# Substitutions in a minibinder directed at Limosilactobacillus arsenate reductase

An asparagine flanked by serines, at the start of a helix, stands out in a site otherwise rich in arginine and lysine. The site belongs to arsenate reductase from Limosilactobacillus, the target of a 92-residue minibinder. All structures and binding effects described here are model predictions, not experimental findings.

Target sequence: MITIYTSHNSNSSRKAKAWLRKYQLPFIEQNVFTAPLSYTAFKEILARTENGTTDIISTRSKAYRQLKPLLDDDLSLRQLYDLIRDYPGLLRRPLIIDERRLQIGYNVDDIRQFLPRKIRRLELIKALRRSAA

Starting binder sequence: MTLREFAKEFAKAAKEYEEQNPDEIYTLEDVINFMLSEGKITEEDREEAEDFWADNGEKIGAPPGPTDADQYVVEKEEIDKIKDTFISILDQ

This is the structural model for those sequences.
Amino acid sequence: MITIYTSHNSNSSRKAKAWLRKYQLPFIEQNVFTAPLSYTAFKEILARTENGTTDIISTRSKAYRQLKPLLDDDLSLRQLYDLIRDYPGLLRRPLIIDERRLQIGYNVDDIRQFLPRKIRRLELIKALRRSAA
Amino acid sequence: MTLREFAKEFAKAAKEYEEQNPDEIYTLEDVINFMLSEGKITEEDREEAEDFWADNGEKIGAPPGPTDADQYVVEKEEIDKIKDTFISILDQ
């Protein structure tokens, strides 16, 4: 089951959801401002990152700019979670996750990782045939 | 207005906003709302520009972080770079 972690009035989240619907991929939506991440969900997200917490912190956000002195300290995982729970603006969004994969932000090419493997292979074959012509 | 015209007007508005609010931390959305309140753009112009940003924010040179306009703090040193990159993508 795919879960998308969002915020209100997010154009990138709208595009990600439209893409999932286009390919008939069912998903659960959760707004992190109205329904904060659980610590368990936070750890599951981190388990799928390549570089840990730095992958999911939005360094361009207002929250980051305001909280940067606290974020420069050596925080425990729990302390970081508590900040994200209280200031969800720190979190990169959308976060699109399933049992094995994580997509951070919307990217039309990268979101294709959620397609069933058979469909991805067919799309690759079609692309190779166009370039061979 | 075209997206190219929007990019140029955005840069002008961002510089004006910076001058009026020199100590404020502000986002692309704050500048866009300023443009709207000044009558420089319509709601349709805003929707088109924000949609473009959502598709292209990482290509425009946005650092790792949210691609939506409300999650992107504007630095005064980057205003012209934002405009030029926006236009460059339109020319592709």

In the starting model, binder helix 3 lies against target N11, S12, R14 and K15. The long loop that follows reaches target S10 to S12, R93 and the stretch from R60 to R65, while binder T27 and D30 meet target K62. Each trial makes substitutions in the reference, meaning the best binder so far, and is compared with it.

Trial 1. With E50Q+I60F, the binder is predicted to bind the target more tightly. Both positions lie in helix 3. The backbone hydrogen bond from binder E50 to target N11 gives way to a glancing contact from Q50, and neither I60 nor F60 touches the target consistently. Binder D51 gains a hydrogen bond to target N11 and loses its salt bridge with K15. These contacts do not clearly explain the gain, and neither substitution can be credited alone. Both are carried forward.

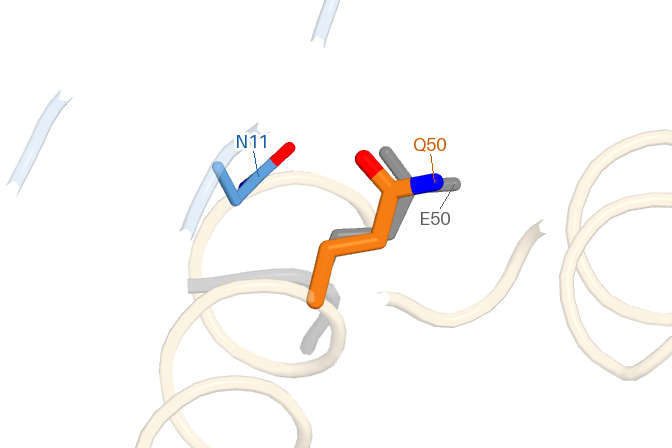
Binder E50Q beside target N11, with the old side chain in gray, the new one in orange and the target residue in blue. These views use one predicted model apiece and draw its polar contacts as dashes; the text counts only contacts that most of the models share.

Trial 2. Modelled binding by the A54G+G65L variant trails that of the reference. Binder A54, in helix 3, rests against target N11, S12 and K15, whereas G54 makes no lasting contact. In the binder loop, L65 leans on target R92, which G65 only grazes, and back in helix 3, Q50 gains a hydrogen bond to target N11. Glycine may cost both packing and helix stability, although the substitutions are not separated. Neither is kept.

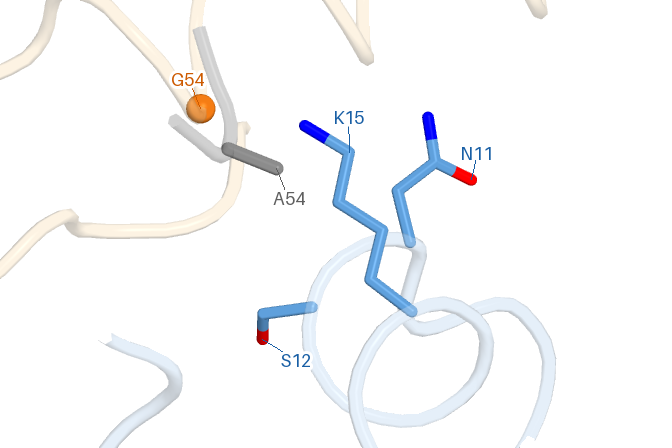
Binder A54G with target N11, S12 and K15.

Trial 3. In a word, the prediction for Y26G is worse. Binder Y26, a loop residue, only brushes target K62, and G26 loses that contact. Binder I25 and Q71 gain backbone hydrogen bonds to target K62 and S61, respectively, so the contacts offer little explanation. The tyrosine may help to shape its own loop, and it stays.

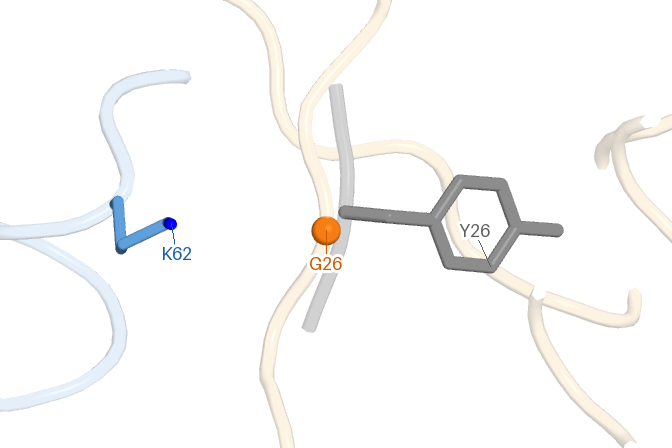
Binder Y26G with target K62.

Trial 4. Applied to the reference, D51N+D68N strongly disfavors predicted binding. In the reference, binder D51 of helix 3 hydrogen-bonds to target N11 and forms a salt bridge with R14. Binder loop residue D68 hydrogen-bonds to target S10 and S12 and to the backbone of N11 and S12. The variant cannot be placed reliably on the target. Exposed backbone NH groups at the start of a helix suit a carboxylate, so loss of charge at position 68 is a plausible cause, though D51N may contribute. Both aspartates remain.

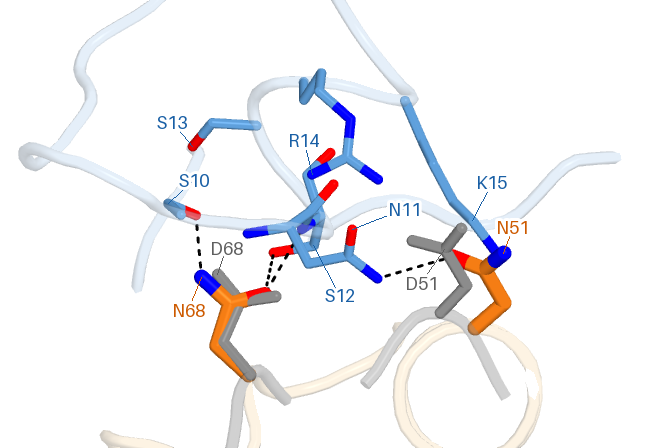
Binder D51N+D68N with target S10 to K15.

Trial 5. Given D68T, the variant is expected to fall far short of the reference in binding the target. The hydrogen bond network between binder D68 and target S10 to S12 gives way to an uncertain binding mode, so changing this position alone is enough for a large loss. Threonine can form hydrogen bonds, but it is uncharged, shorter and branched, and probably cannot stand in for the carboxylate. It is discarded.

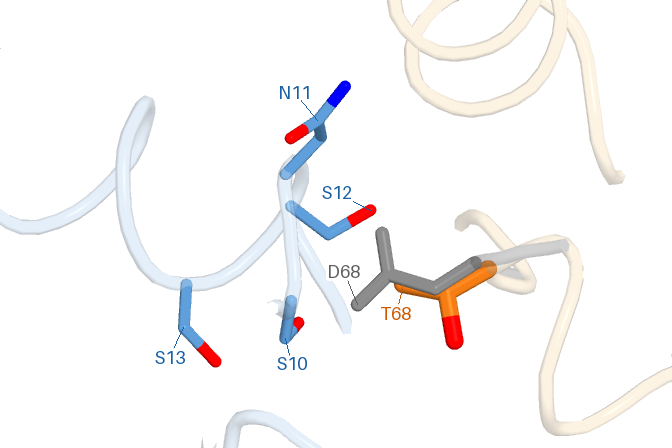
Binder D68T with target S10, N11, S12 and S13.

Trial 6. With Q71N, the binder is predicted to bind less tightly. Binder loop residue Q71 lies against target R93, whereas N71 hydrogen-bonds to target S58 and touches S61. The amide is preserved but sits one methylene closer to the backbone, which suggests that reaching R93 is worth more than the new contacts. The reference is unchanged.

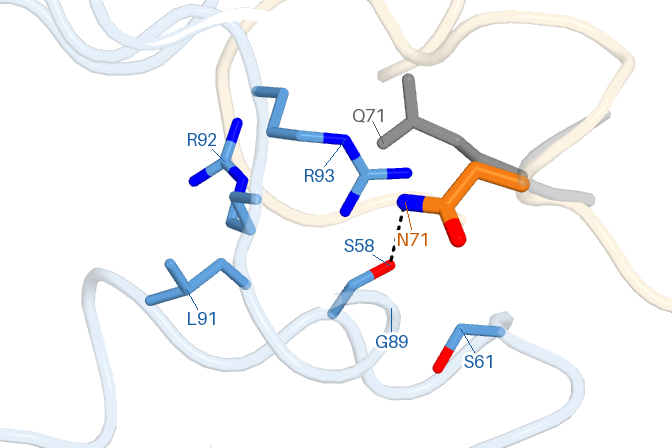
Binder Q71N with target residues including S58, S61, R92 and R93.

Trial 7. Computed binding by the P63L+Y72L variant trails that of the reference. In the long binder loop, P63 packs against target R92, while L63 offers it a backbone hydrogen bond instead. Binder L72 keeps the packing of Y72 against target R60 but not its hydrogen bond. Losing proline may loosen the loop, but this trial cannot apportion the loss. The pair is not adopted.

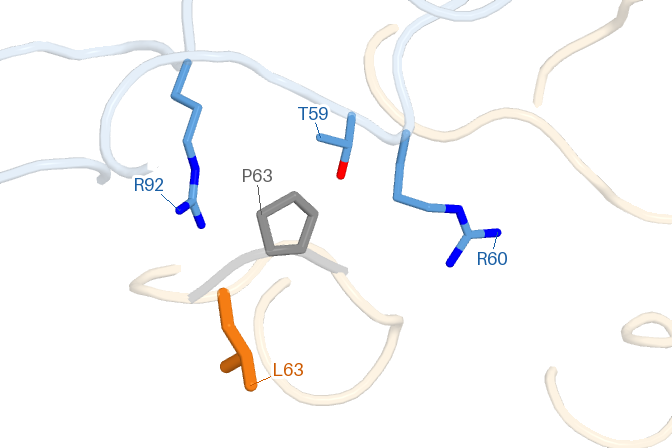
Binder P63L with target T59, R60 and R92.

Trial 8. The one-word summary of the prediction for E78D is worse. Binder loop residue E78 forms a salt bridge with target R60, whereas D78 has no persistent partner. The charge is the same, so the shorter side chain probably fails to reach. Elsewhere, binder D70 gains a salt bridge with target R93, and binder A54 loses its packing against target N11. E78 is retained.

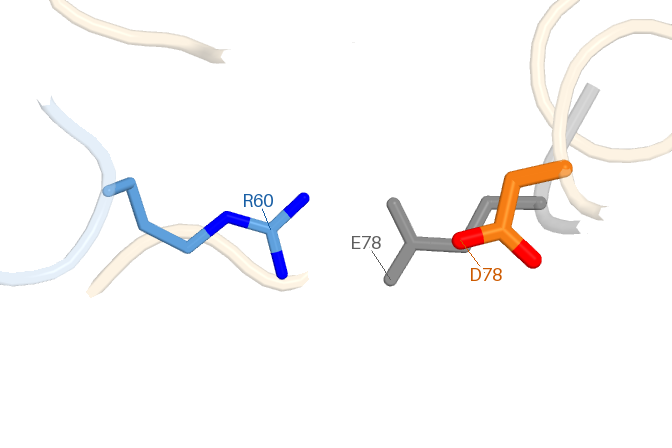
Binder E78D with target R60.

Trial 9. Applied to the reference, T27I+V73Y disfavors modelled binding. Both positions are in binder loops. I27 contacts target K62 as T27 does. Y73 preserves the backbone hydrogen bonding of V73 to target R60, but its packing shifts from target S61, K62 and R65 to R60 and R65. Binder D30 loses its salt bridge with target K62, and binder A54 parts from target N11 and K15. The bulky ring may unsettle the fit, although T27I could share responsibility. Both are dropped.

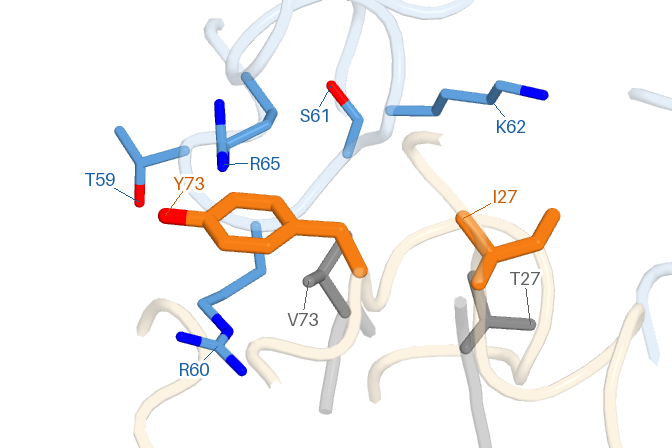
Binder T27I+V73Y with target T59, R60, S61, K62 and R65.

Trial 10. Given D68L, the variant is expected to bind far more weakly than the reference. No dependable complex emerges to replace the one in which binder D68 engages target S10 to S12. Leucine branches like aspartate but has neither charge nor hydrogen bond acceptors in its side chain, so shape alone seems insufficient at this polar site. D68 stays.

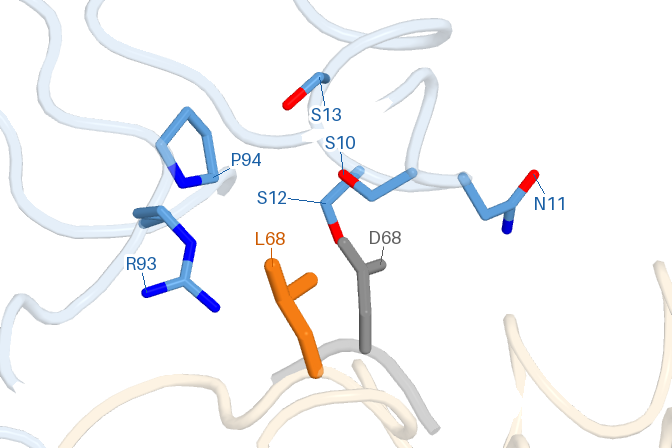
Binder D68L with target S10 to S13, R93 and P94.

Trial 11. With Q71E+E75Q, the binder is predicted to hold the target less tightly. The pair moves a negative charge along the binder loop. Where Q71 rests against target R93, E71 forms a salt bridge with it and adds a backbone hydrogen bond with target S61. Binder Q75 merely touches target R65, the salt bridge partner of E75. Binder helix 3 also loses contacts with target N11 and K15. The losses apparently outweigh the gains, and the reference stands.

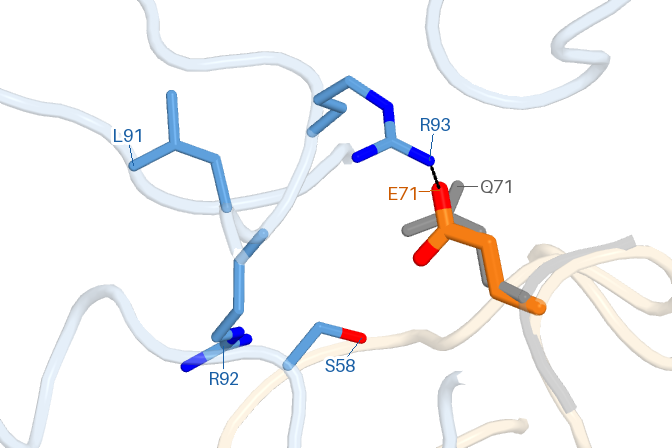
Binder Q71E with target S58, L91, R92 and R93.

Trial 12. Predicted binding by the A54R+Q71E variant surpasses that of the reference. Binder R54 exchanges the packing of alanine against target N11, S12 and K15 for a hydrogen bond to N11 and contact with Y106. It also comes close to the like-charged target K15, whose salt bridge passes from binder D55 to E47. Binder E71 stays against target R93 and hydrogen-bonds to S58 and the backbones of S61 and R93. The long arginine may earn enough through its reach to offset the repulsion, but this trial alone cannot divide the credit. Both substitutions enter the reference.

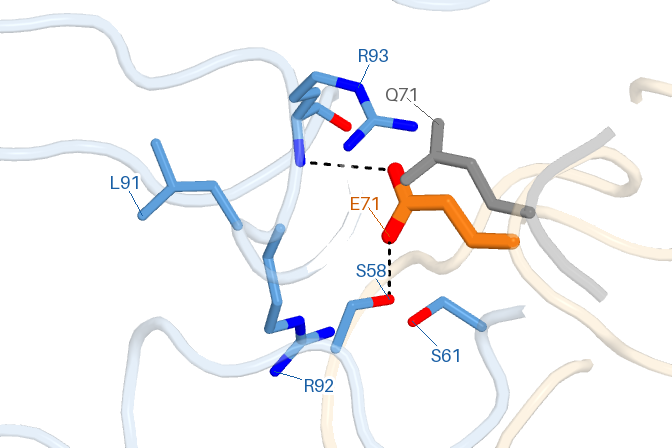
Binder Q71E with target S58, S61, L91, R92 and R93.

Trial 13. In brief, the prediction for I25T+P66D is far worse. Binder loop residue I25 lies across target K62, R65 and Q66, while the smaller T25 only skims K62. In the long loop, binder P66 sits against target G105 and Y106, its backbone hydrogen-bonded to R92. In an altered pose, D66 instead engages target S58 and forms a salt bridge with R92. Binder E47 and T67 lose their bonds to target K15 and R92, respectively. New charge pairing seems a poor exchange for the lost packing, and neither substitution is kept.

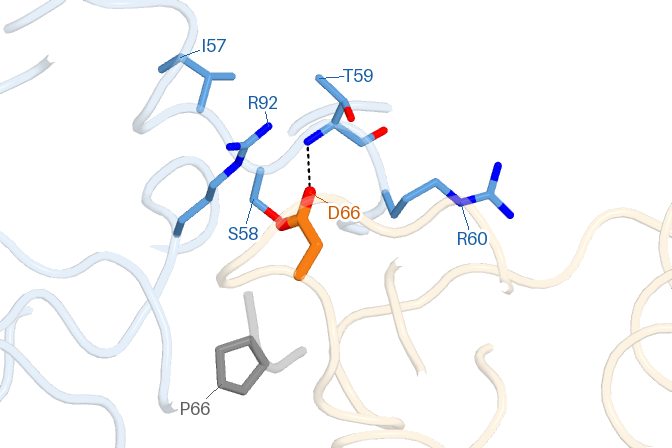
Binder P66D with target I57 to R60 and R92, the old binder being laid onto the new pose.

Trial 14. Applied to the reference, E71Q is roughly neutral for computed binding. The restored glutamine makes the same contacts as glutamate with target S58, S61 and R93, while binder E75 loses its packing against target R65. The charge at position 71 thus appears dispensable, which points to A54R as the main source of the gain in trial 12. The reference keeps E71.

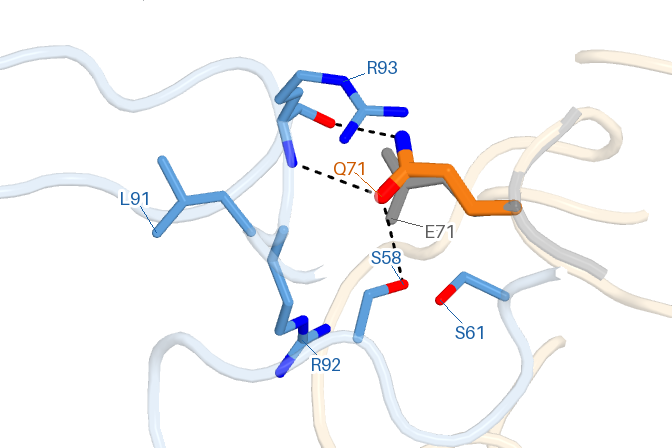
Binder E71Q with target S58, S61, L91, R92 and R93.

Trial 15. Given Y72L, the variant is expected to surpass the reference in binding the target. Binder L72 still lies against target R60 but lacks the tyrosine's hydrogen bond, and binder E75 again loses packing against target R65. The contacts do not explain the gain, though a smaller nonpolar side chain may fit the loop more easily. The result casts suspicion on P63L in trial 7, with the caveat that the reference has since changed. Y72L is carried forward.

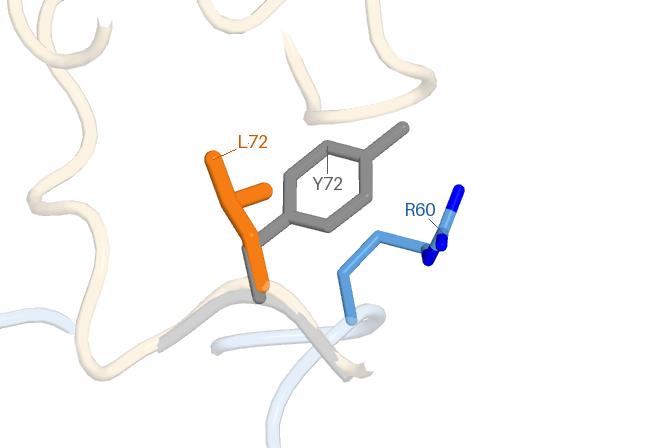
Binder Y72L with target R60.

Trial 16. With P66D, the binder is predicted to bind far less tightly. Binder P66 contacts target R92, G105 and Y106 in the reference, whereas the variant has no well-defined placement. This substitution is therefore damaging even with I25 intact. Proline probably both stiffens the loop and supplies a nonpolar surface, roles that aspartate fills poorly despite the arginines nearby. P66 remains.

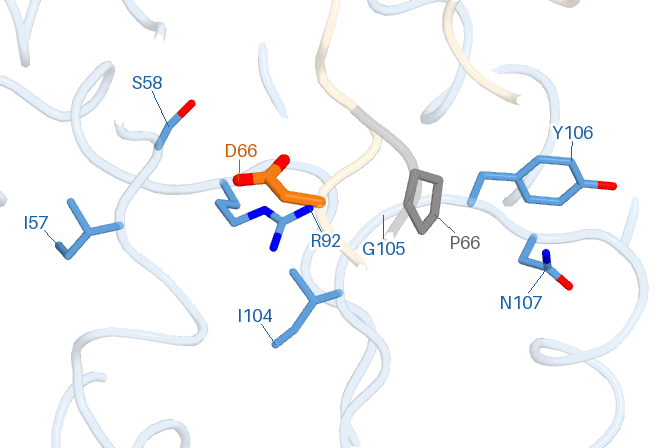
Binder P66D with target I57, S58, R92 and I104 to N107, the variant being laid onto the earlier design's pose.

Trial 17. Modelled binding by the I25T+P66D variant, now made with L72 present, trails that of the reference by a wide margin. The reference has binder I25 against target K62, R65 and Q66, and binder P66 against target G105 and Y106. The variant's position is too uncertain for contacts to be assigned. Because P66D alone causes a large loss, the effect of I25T is unresolved. The pair is discarded.

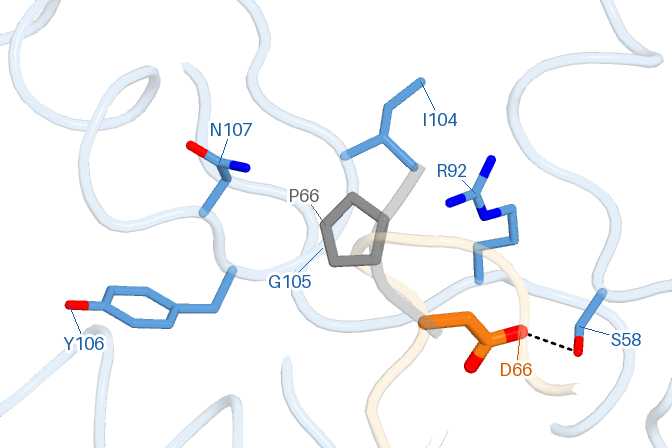
Binder P66D with target S58, R92 and I104 to N107.

The best design overall is that of trial 15, which carries E50Q+A54R+I60F+Q71E+Y72L. Its interface is modelled with confidence, and its predicted binding is far better than that of the starting design.

Final binder sequence: MTLREFAKEFAKAAKEYEEQNPDEIYTLEDVINFMLSEGKITEEDREEAQDFWRDNGEKFGAPPGPTDADELVVEKEEIDKIKDTFISILDQ

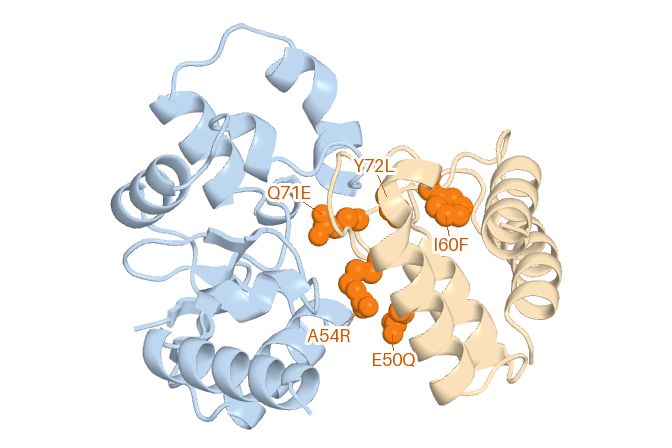
The whole final complex, with the target in pale blue, the binder in pale orange and side chains that differ from the start as orange spheres.

Against this target, the predictions most strongly favor an aspartate at binder position 68, hydrogen-bonded to target S10 to S12, and a proline at binder position 66, set against target G105 and Y106. Further along the binder loop, they favor glutamate or glutamine at 71, long enough to reach target R93, and leucine over tyrosine at 72, beside target R60. In binder helix 3 they favor arginine at 54, spanning target N11 and Y106. Binder Y26 and E78 are preferred to glycine and aspartate, respectively, although neither has a steady contact in the final model.

Support for other binder positions comes only from paired substitutions: Q50 together with F60, P63 against target R92, a compact V73 whose backbone pairs with target R60, and an acidic E75 facing target R65. Binder I25, T27 and D30 complete the modelled interface around target K62. The predictions disfavor uncharged replacements for binder D68, shorter side chains at 71 and 78, and aspartate at 66. Although the site is basic, they do not reward negative charge as such, and favor it where a carboxylate reaches its partners without giving up close packing.